Researcher: The target is the bacterial protein YunG: MISSSEENIKEFQNILYKCWSINSSSKWTSNNPANGQCGVTSLVVNDFFGGDILKTKTLEGWHYYNRIEDNRFDFTDSQFLEKPMYLDILSNREEAFSDTNTEQYEYLRSRIKEYYSNM

The starting antibody Fv, with heavy (HC) and light (LC) chains each numbered sequentially, is: VH: QVQLVQSGAEVKKPGASVKVSCKASGYDVTDYFMNWMRQAPGQGLEWMGWIDFANGKTTYADKFQGRVTFTLDTSISTAYMELSRLRSDDTAVYYCARARRLLVILTLRFEIWGQGTLVTVSS VL: DVVMTQSPLSLPVTLGQPASISCRSSQSLVGILDFNLLHWYLQKPGQSPQLLIYLASFRASGVPDRFSGSGSGTDFTLKISRVEAEDVGVYYCMQSLQGSATFGQGTKLEIK

Predicted structure:
Amino acid sequence: MISSSEENIKEFQNILYKCWSINSSSKWTSNNPANGQCGVTSLVVNDFFGGDILKTKTLEGWHYYNRIEDNRFDFTDSQFLEKPMYLDILSNREEAFSDTNTEQYEYLRSRIKEYYSNM
Amino acid sequence: QVQLVQSGAEVKKPGASVKVSCKASGYDVTDYFMNWMRQAPGQGLEWMGWIDFANGKTTYADKFQGRVTFTLDTSISTAYMELSRLRSDDTAVYYCARARRLLVILTLRFEIWGQGTLVTVSS
Amino acid sequence: DVVMTQSPLSLPVTLGQPASISCRSSQSLVGILDFNLLHWYLQKPGQSPQLLIYLASFRASGVPDRFSGSGSGTDFTLKISRVEAEDVGVYYCMQSLQGSATFGQGTKLEIK
Repeated sequence: MISSSEENIKEFQNILYKCWSINSSSKWTSNNPANGQCGVTSLVVNDFFGGDILKTKTLEGWHYYNRIEDNRFDFTDSQFLEKPMYLDILSNREEAFSDTNTEQYEYLRSRIKEYYSNM
Repeated sequence: QVQLVQSGAEVKKPGASVKVSCKASGYDVTDYFMNWMRQAPGQGLEWMGWIDFANGKTTYADKFQGRVTFTLDTSISTAYMELSRLRSDDTAVYYCARARRLLVILTLRFEIWGQGTLVTVSS
Repeated sequence: DVVMTQSPLSLPVTLGQPASISCRSSQSLVGILDFNLLHWYLQKPGQSPQLLIYLASFRASGVPDRFSGSGSGTDFTLKISRVEAEDVGVYYCMQSLQGSATFGQGTKLEIK
């Protein structure tokens, strides 16, 4: 598991922006690349950093994000014009998968692996 | 063009120190670690450690801890390796090489090397 | 301490024939994303080392396809499908776990 140091979080955030596409969320746009990515991204962040998956309720449904080493991290918060109220309700991988599917999840993982192998 | 240019050959006596420079050009040095290796005549390669151009943090191989010091002059994109209390078995070619600053997977691969600096330690 | 062991240490080869170099590690080199943190270098006579293969199996830029790397965990192999005169030199494997590095002893390839 990777530590949640500020440098590691920033590096991983930058990689996510480069790897998100219509293939990781049907709501993706070039102007809002994080849109609809919260489920798939919370799973992939959990794969790399460990910790917990958290959820909160928004007007559009459940929003998924992460807790790593007792700190909250929302890698997809750029999709919102106004930040959600973070309730920090404990969730899990099964619930986060209901916001995505196997094809989108495997796509994002493989894009990240390709990014590192081509550097 | 990406390039690492090292300082010239040196002849030293036992007990002295040597400081080898490595000037980087053609890329953003803050995206890379600068690594140091040496190679004694007829022998294999030996890693000595690295310095992070972004923040000056260093890592030294255990064998050299306490005798080697890495420094930077960021104004001229130059890294330095200083080895103190020299012995005859420190006679070697010293190389700098860059490694991409990859914090998440934290691995070292040396794509670009300097030309090497011969340091001869003899009485 | 990670110990890297190459074999053979001396490798005479006939031009146009294949060559194979083994590298073994005292511990697993598997890192995150199941990358094998092992790299291969060639040092031609009188030159600085050059990267050939990284992460066990990826060819560095400009490296001909006759070079290939394979293996995982503790056992790795560099293969040259058809040795050319320009391939003469010393080949090194290198582990890079946890931001440190250890080279193998080297394998000297020569044309017989």

Modeller: Every structure and binding outcome here is computed, not measured.

Researcher: LC Phe35, in CDR-L1, rests against target Lys113, Tyr116 and Ser117. With LC F35M, is binding tightened or loosened?

Modeller: Tightened, by the prediction, so this candidate becomes the current lead. Methionine keeps target Lys113 and Tyr116 but leaves Ser117, while HC Val104 trades target Tyr116 for Asn8. A flexible side chain may fit this helix better than a rigid ring.

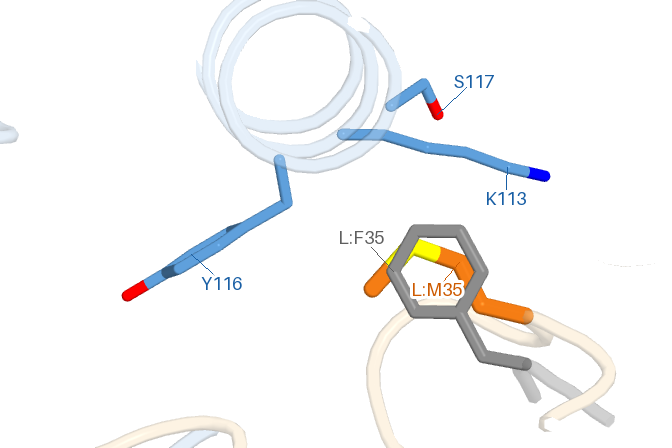
LC F35M is shown with the old side chain gray, the new one orange, and target Lys113, Tyr116 and Ser117 blue. Only one of the repeated predictions is pictured each time, with dashes for its possible hydrogen bonds; the description keeps to bonds found in a majority of the models.

Researcher: LC Phe58, in CDR-L2, touches target Ser117. Does LC F58K bind more tightly or more loosely than the current lead?

Modeller: More tightly, as modelled, and the replacement is carried forward. Lysine touches the same serine, so the contacts don't explain the gain. Perhaps a charged side chain suits this polar spot better.

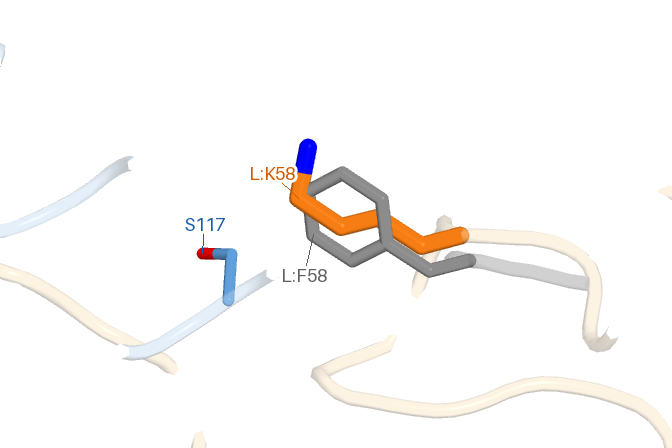
LC F58K is shown beside target Ser117.

Researcher: HC Arg101, in CDR-H3, forms a salt bridge with target Glu7. Should I expect HC R101P to boost binding?

Modeller: No, expect a steep decline, so arginine stays. No reliable pose emerges for this candidate. Proline cannot pair with the glutamate and also restricts the backbone, and either could be responsible.

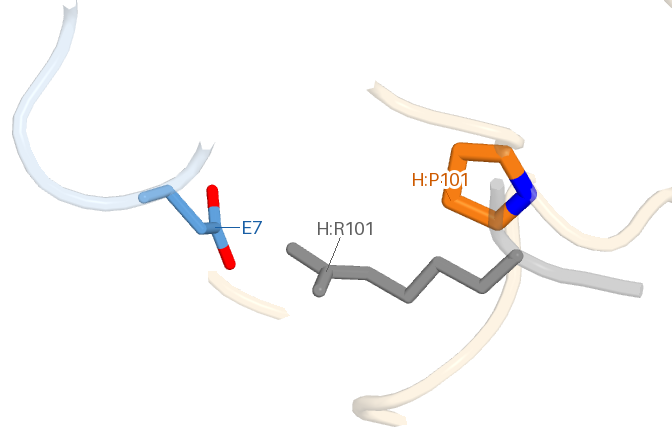
HC R101P is shown with target Glu7.

Researcher: LC Leu33, in CDR-L1, sits among target Phe48, Arg109, Ile112 and Lys113, with a backbone hydrogen bond to that lysine. What is the expected affinity change for LC L33W?

Modeller: A large predicted decrease, and the current lead stands. The complex is too uncertain to read new contacts from. Tryptophan's double ring may simply be too bulky for the space between these side chains.

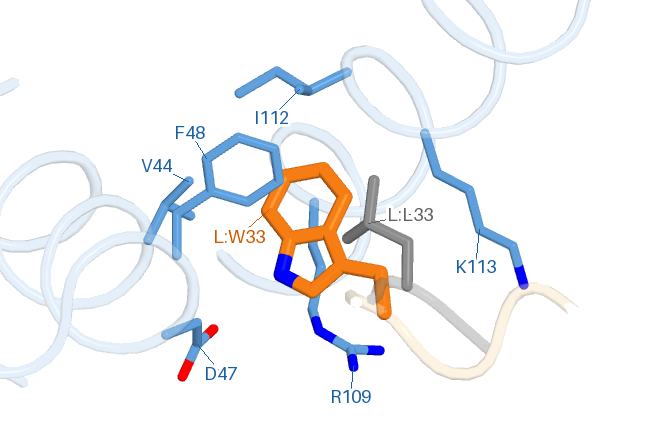
LC L33W is shown among target Val44, Asp47, Phe48, Arg109, Ile112 and Lys113.

Researcher: HC Leu102, in CDR-H3, lies against target Tyr116 and Met119. Good or bad for binding: HC L102G?

Modeller: Neither, in the prediction, so leucine is kept. Glycine only grazes target Glu11, and the pose shifts. HC Leu103 gives up target Glu7 and its backbone bond to Glu11 but reaches Ile2, Asn8 and Phe48, while HC Val104 loses target Ile2. The new packing may offset the losses.

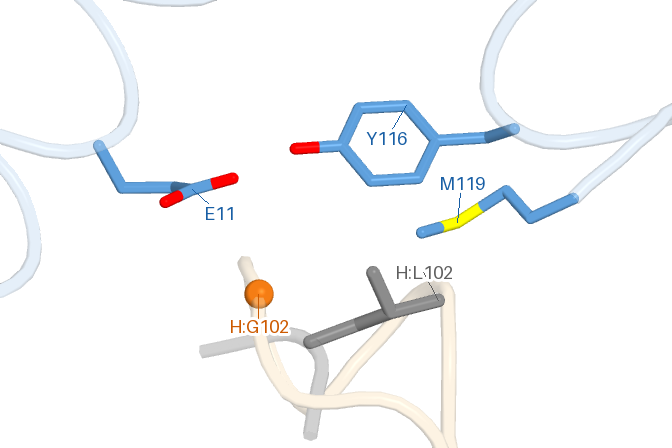
HC L102G is shown with target Glu11, Tyr116 and Met119.

Researcher: Back to LC Leu33, nestled among target Phe48, Arg109, Ile112 and Lys113. Is binding worse or better with LC L33Y?

Modeller: Neither; predicted binding is about unchanged, and leucine stays. Tyrosine keeps the backbone bond to target Lys113 and the packing with the other three, and also touches and hydrogen-bonds to target Asp47. LC Ile32 gains contact with that aspartate, and LC Tyr54 with target Ser117. A single ring apparently fits where tryptophan does not, though the added contacts bring no net gain.

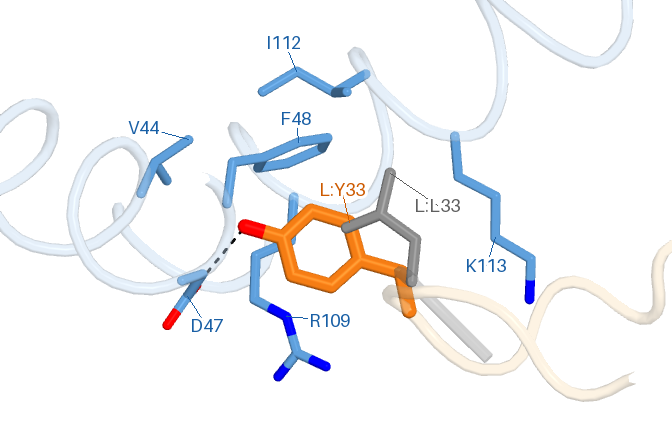
LC L33Y is shown among target Val44, Asp47, Phe48, Arg109, Ile112 and Lys113.

Researcher: HC Leu103, in CDR-H3, touches target Glu7 and makes a backbone hydrogen bond to Glu11. With HC L103V, is binding tightened or loosened?

Modeller: Loosened, by the look of the prediction, so it is dropped. Valine keeps both interactions and adds packing against target Glu11, and LC Ile32 picks up target Ile2. The contacts therefore don't account for the loss. Branching next to the backbone might suit this loop poorly.

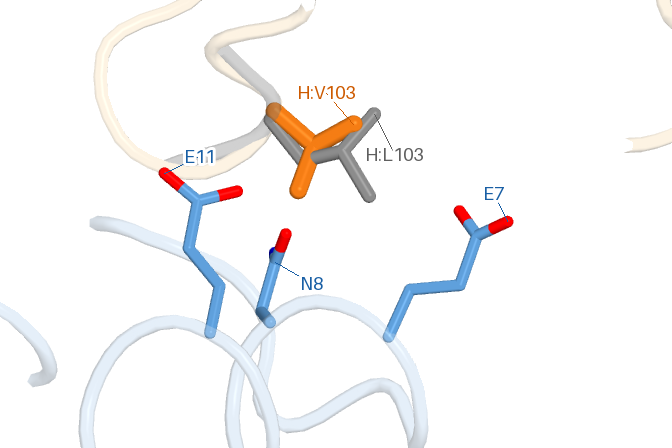
HC L103V is shown with target Glu7, Asn8 and Glu11.

Researcher: LC Ile32, in CDR-L1, leans on target Phe48. Does LC I32F bind more tightly or more loosely than the current lead?

Modeller: Neither; it is predicted to bind about as well and is not adopted. Phenylalanine keeps target Phe48 and extends to Ile2. Either hydrophobic side chain seems to cover this patch adequately.

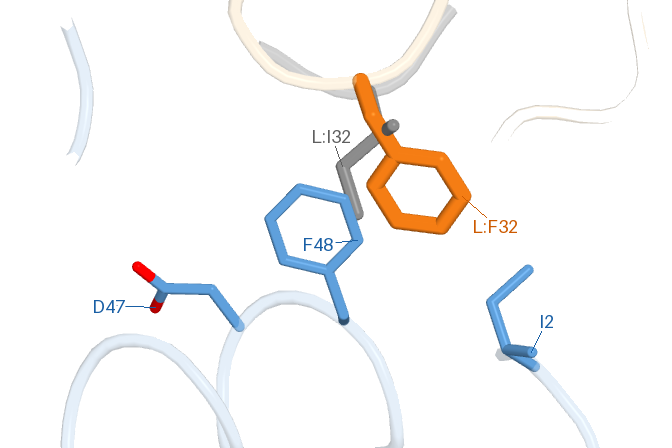
LC I32F is shown near target Ile2, Asp47 and Phe48.

Researcher: LC Leu33 still contacts target Phe48, Arg109, Ile112 and Lys113. Should I expect LC L33S to boost binding?

Modeller: No, expect a sharp decline, so leucine remains. There is no trustworthy pose to inspect, but small, polar serine probably leaves the hydrophobic surface uncovered. Together with tryptophan and tyrosine, it suggests that the site needs nonpolar bulk, up to a limit.

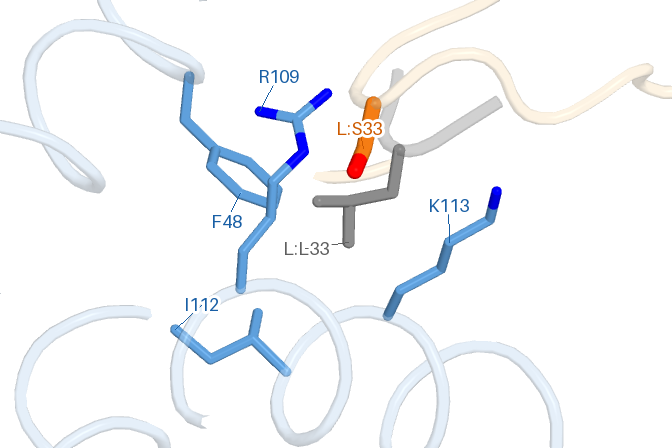
LC L33S is shown with target Phe48, Arg109, Ile112 and Lys113.

Researcher: HC Val104, in CDR-H3, contacts target Ile2, Asn8, Glu11, Phe12 and Phe48, with a backbone hydrogen bond to Glu11. LC Gly31, in CDR-L1, has no consistent target contact. What is the expected affinity change for HC V104P together with LC G31D?

Modeller: A predicted increase, and this candidate becomes the current lead. Proline, which has no backbone NH to donate, loses target Glu11, keeps the rest and adds Phe49. LC Asp31 makes no lasting contact. HC Leu103 and Ile105 gain backbone hydrogen bonds to target Tyr116, the former giving up its bond to Glu11. Target Met119 now lies against HC Arg109 instead of HC Leu102, and LC Leu33 loses target Arg109.

Proline may set the loop in a shape that suits the aromatic patch, while aspartate might complement nearby positive charges on the target. Neither replacement appears alone, so the credit can't be assigned.

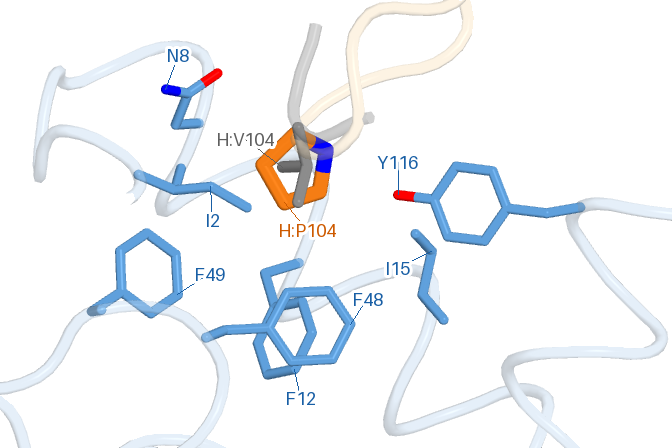
HC V104P is shown among target Ile2, Asn8, Phe12, Ile15, Phe48, Phe49 and Tyr116.

Researcher: LC Tyr54, in the framework, hydrogen-bonds to the backbone of target Ser117 and touches both Ser117 and Met119. Good or bad for binding: LC Y54F?

Modeller: Neither good nor bad, as computed, and tyrosine is retained. Phenylalanine still touches target Ser117 without the hydrogen bond, and both it and HC Arg109 lose their packing with target Met119. The hydroxyl seems to add little, perhaps because water can take its place.

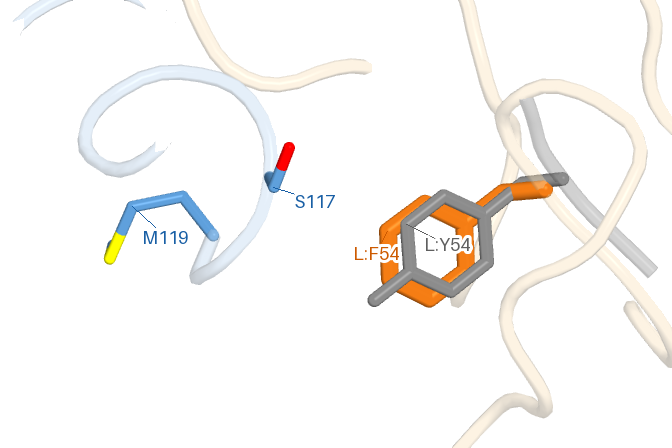
LC Y54F is shown beside target Ser117 and Met119.

Researcher: HC Leu106, in CDR-H3, has no persistent contact with the target. Is binding worse or better with HC L106P?

Modeller: Neither; modelled binding is much the same, so the current lead holds. Proline also stays clear, while packing with target Met119 passes from HC Arg109 to HC Leu102. The loop apparently tolerates a constrained backbone here.

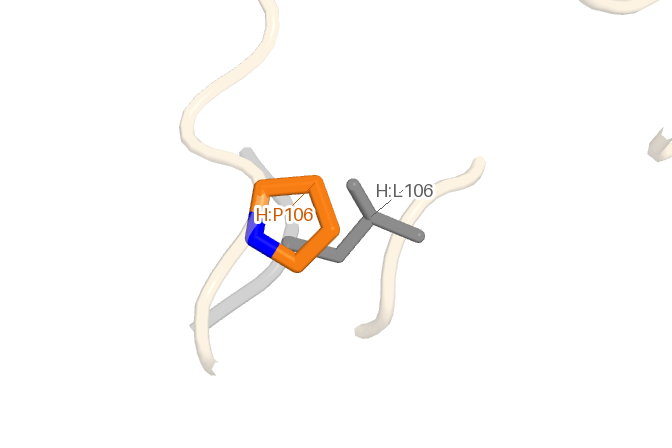
HC L106P is shown with no target residue near enough to draw.

Researcher: LC Ala56, in CDR-L2, also lacks a regular target contact. With LC A56G, is binding tightened or loosened?

Modeller: Seemingly neither, going by the prediction, and alanine stays. Glycine gains no contact, so the missing methyl group probably matters little to the interface.

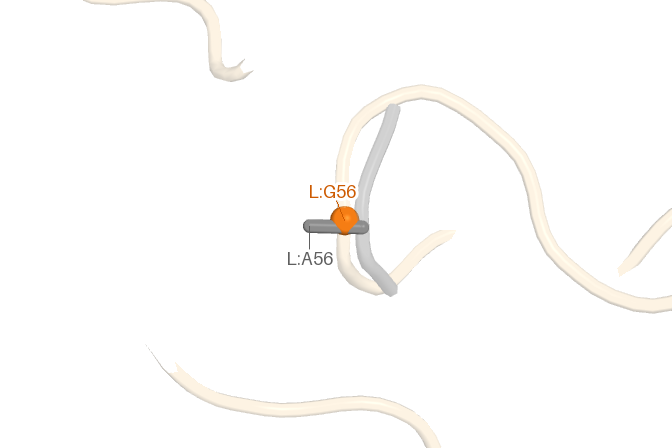
LC A56G is shown with no target residue within drawing range.

Researcher: HC Ile105, in CDR-H3, presses against target Phe48 and Tyr116, with a backbone hydrogen bond to the latter. Does HC I105W bind more tightly or more loosely than the current lead?

Modeller: Far more loosely, by the prediction, so isoleucine is kept. The candidate has no dependable pose. Tryptophan plausibly crowds the two target rings and displaces the loop.

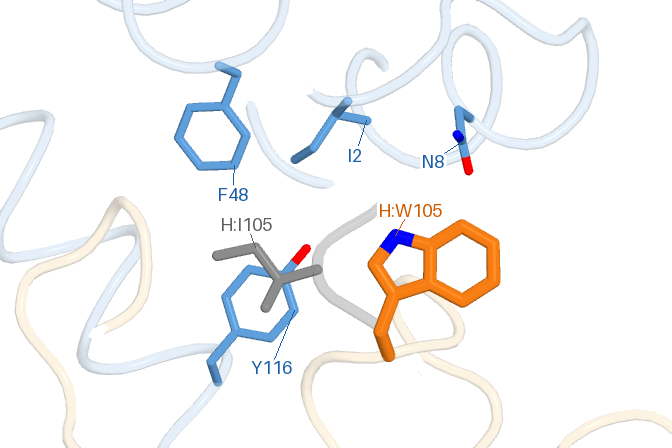
HC I105W is laid onto the earlier design's pose, with target Ile2, Asn8, Phe48 and Tyr116.

Researcher: Which candidate is best overall?

Modeller: The one carrying LC F35M, LC F58K, LC G31D and HC V104P. It is predicted to bind far better than the start, with moderate confidence in its interface. Its sequence is: VH: QVQLVQSGAEVKKPGASVKVSCKASGYDVTDYFMNWMRQAPGQGLEWMGWIDFANGKTTYADKFQGRVTFTLDTSISTAYMELSRLRSDDTAVYYCARARRLLPILTLRFEIWGQGTLVTVSS VL: DVVMTQSPLSLPVTLGQPASISCRSSQSLVDILDMNLLHWYLQKPGQSPQLLIYLASKRASGVPDRFSGSGSGTDFTLKISRVEAEDVGVYYCMQSLQGSATFGQGTKLEIK

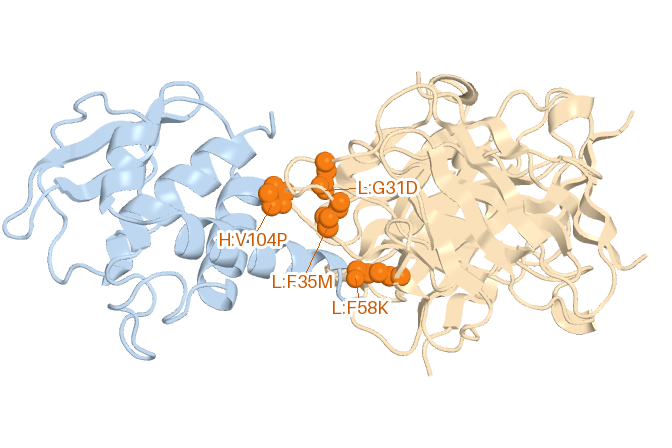
The whole final complex is shown with the target pale blue, the binder pale orange, and side chains that differ from the start as orange spheres.

Researcher: What does this target want from a binder?

Modeller: The predictions favor closely sized hydrophobic side chains around target Phe48 and Tyr116: isoleucine at HC 105, leucine or tyrosine at LC 33, isoleucine or phenylalanine at LC 32, and methionine over phenylalanine at LC 35. They favor proline at HC 104, against target Phe12, Phe48 and Phe49, at least in company with LC Asp31.

On the polar surfaces, they favor HC Arg101 paired with target Glu7, which HC Lys57 and Asn55 also engage in the final model, and lysine over phenylalanine at LC 58, beside target Ser117. HC 102, HC 106, LC 54 and LC 56 each tolerate the one replacement considered. The predictions argue against tryptophan at LC 33 or HC 105, serine at LC 33, proline at HC 101 and, less severely, valine in place of leucine at HC 103.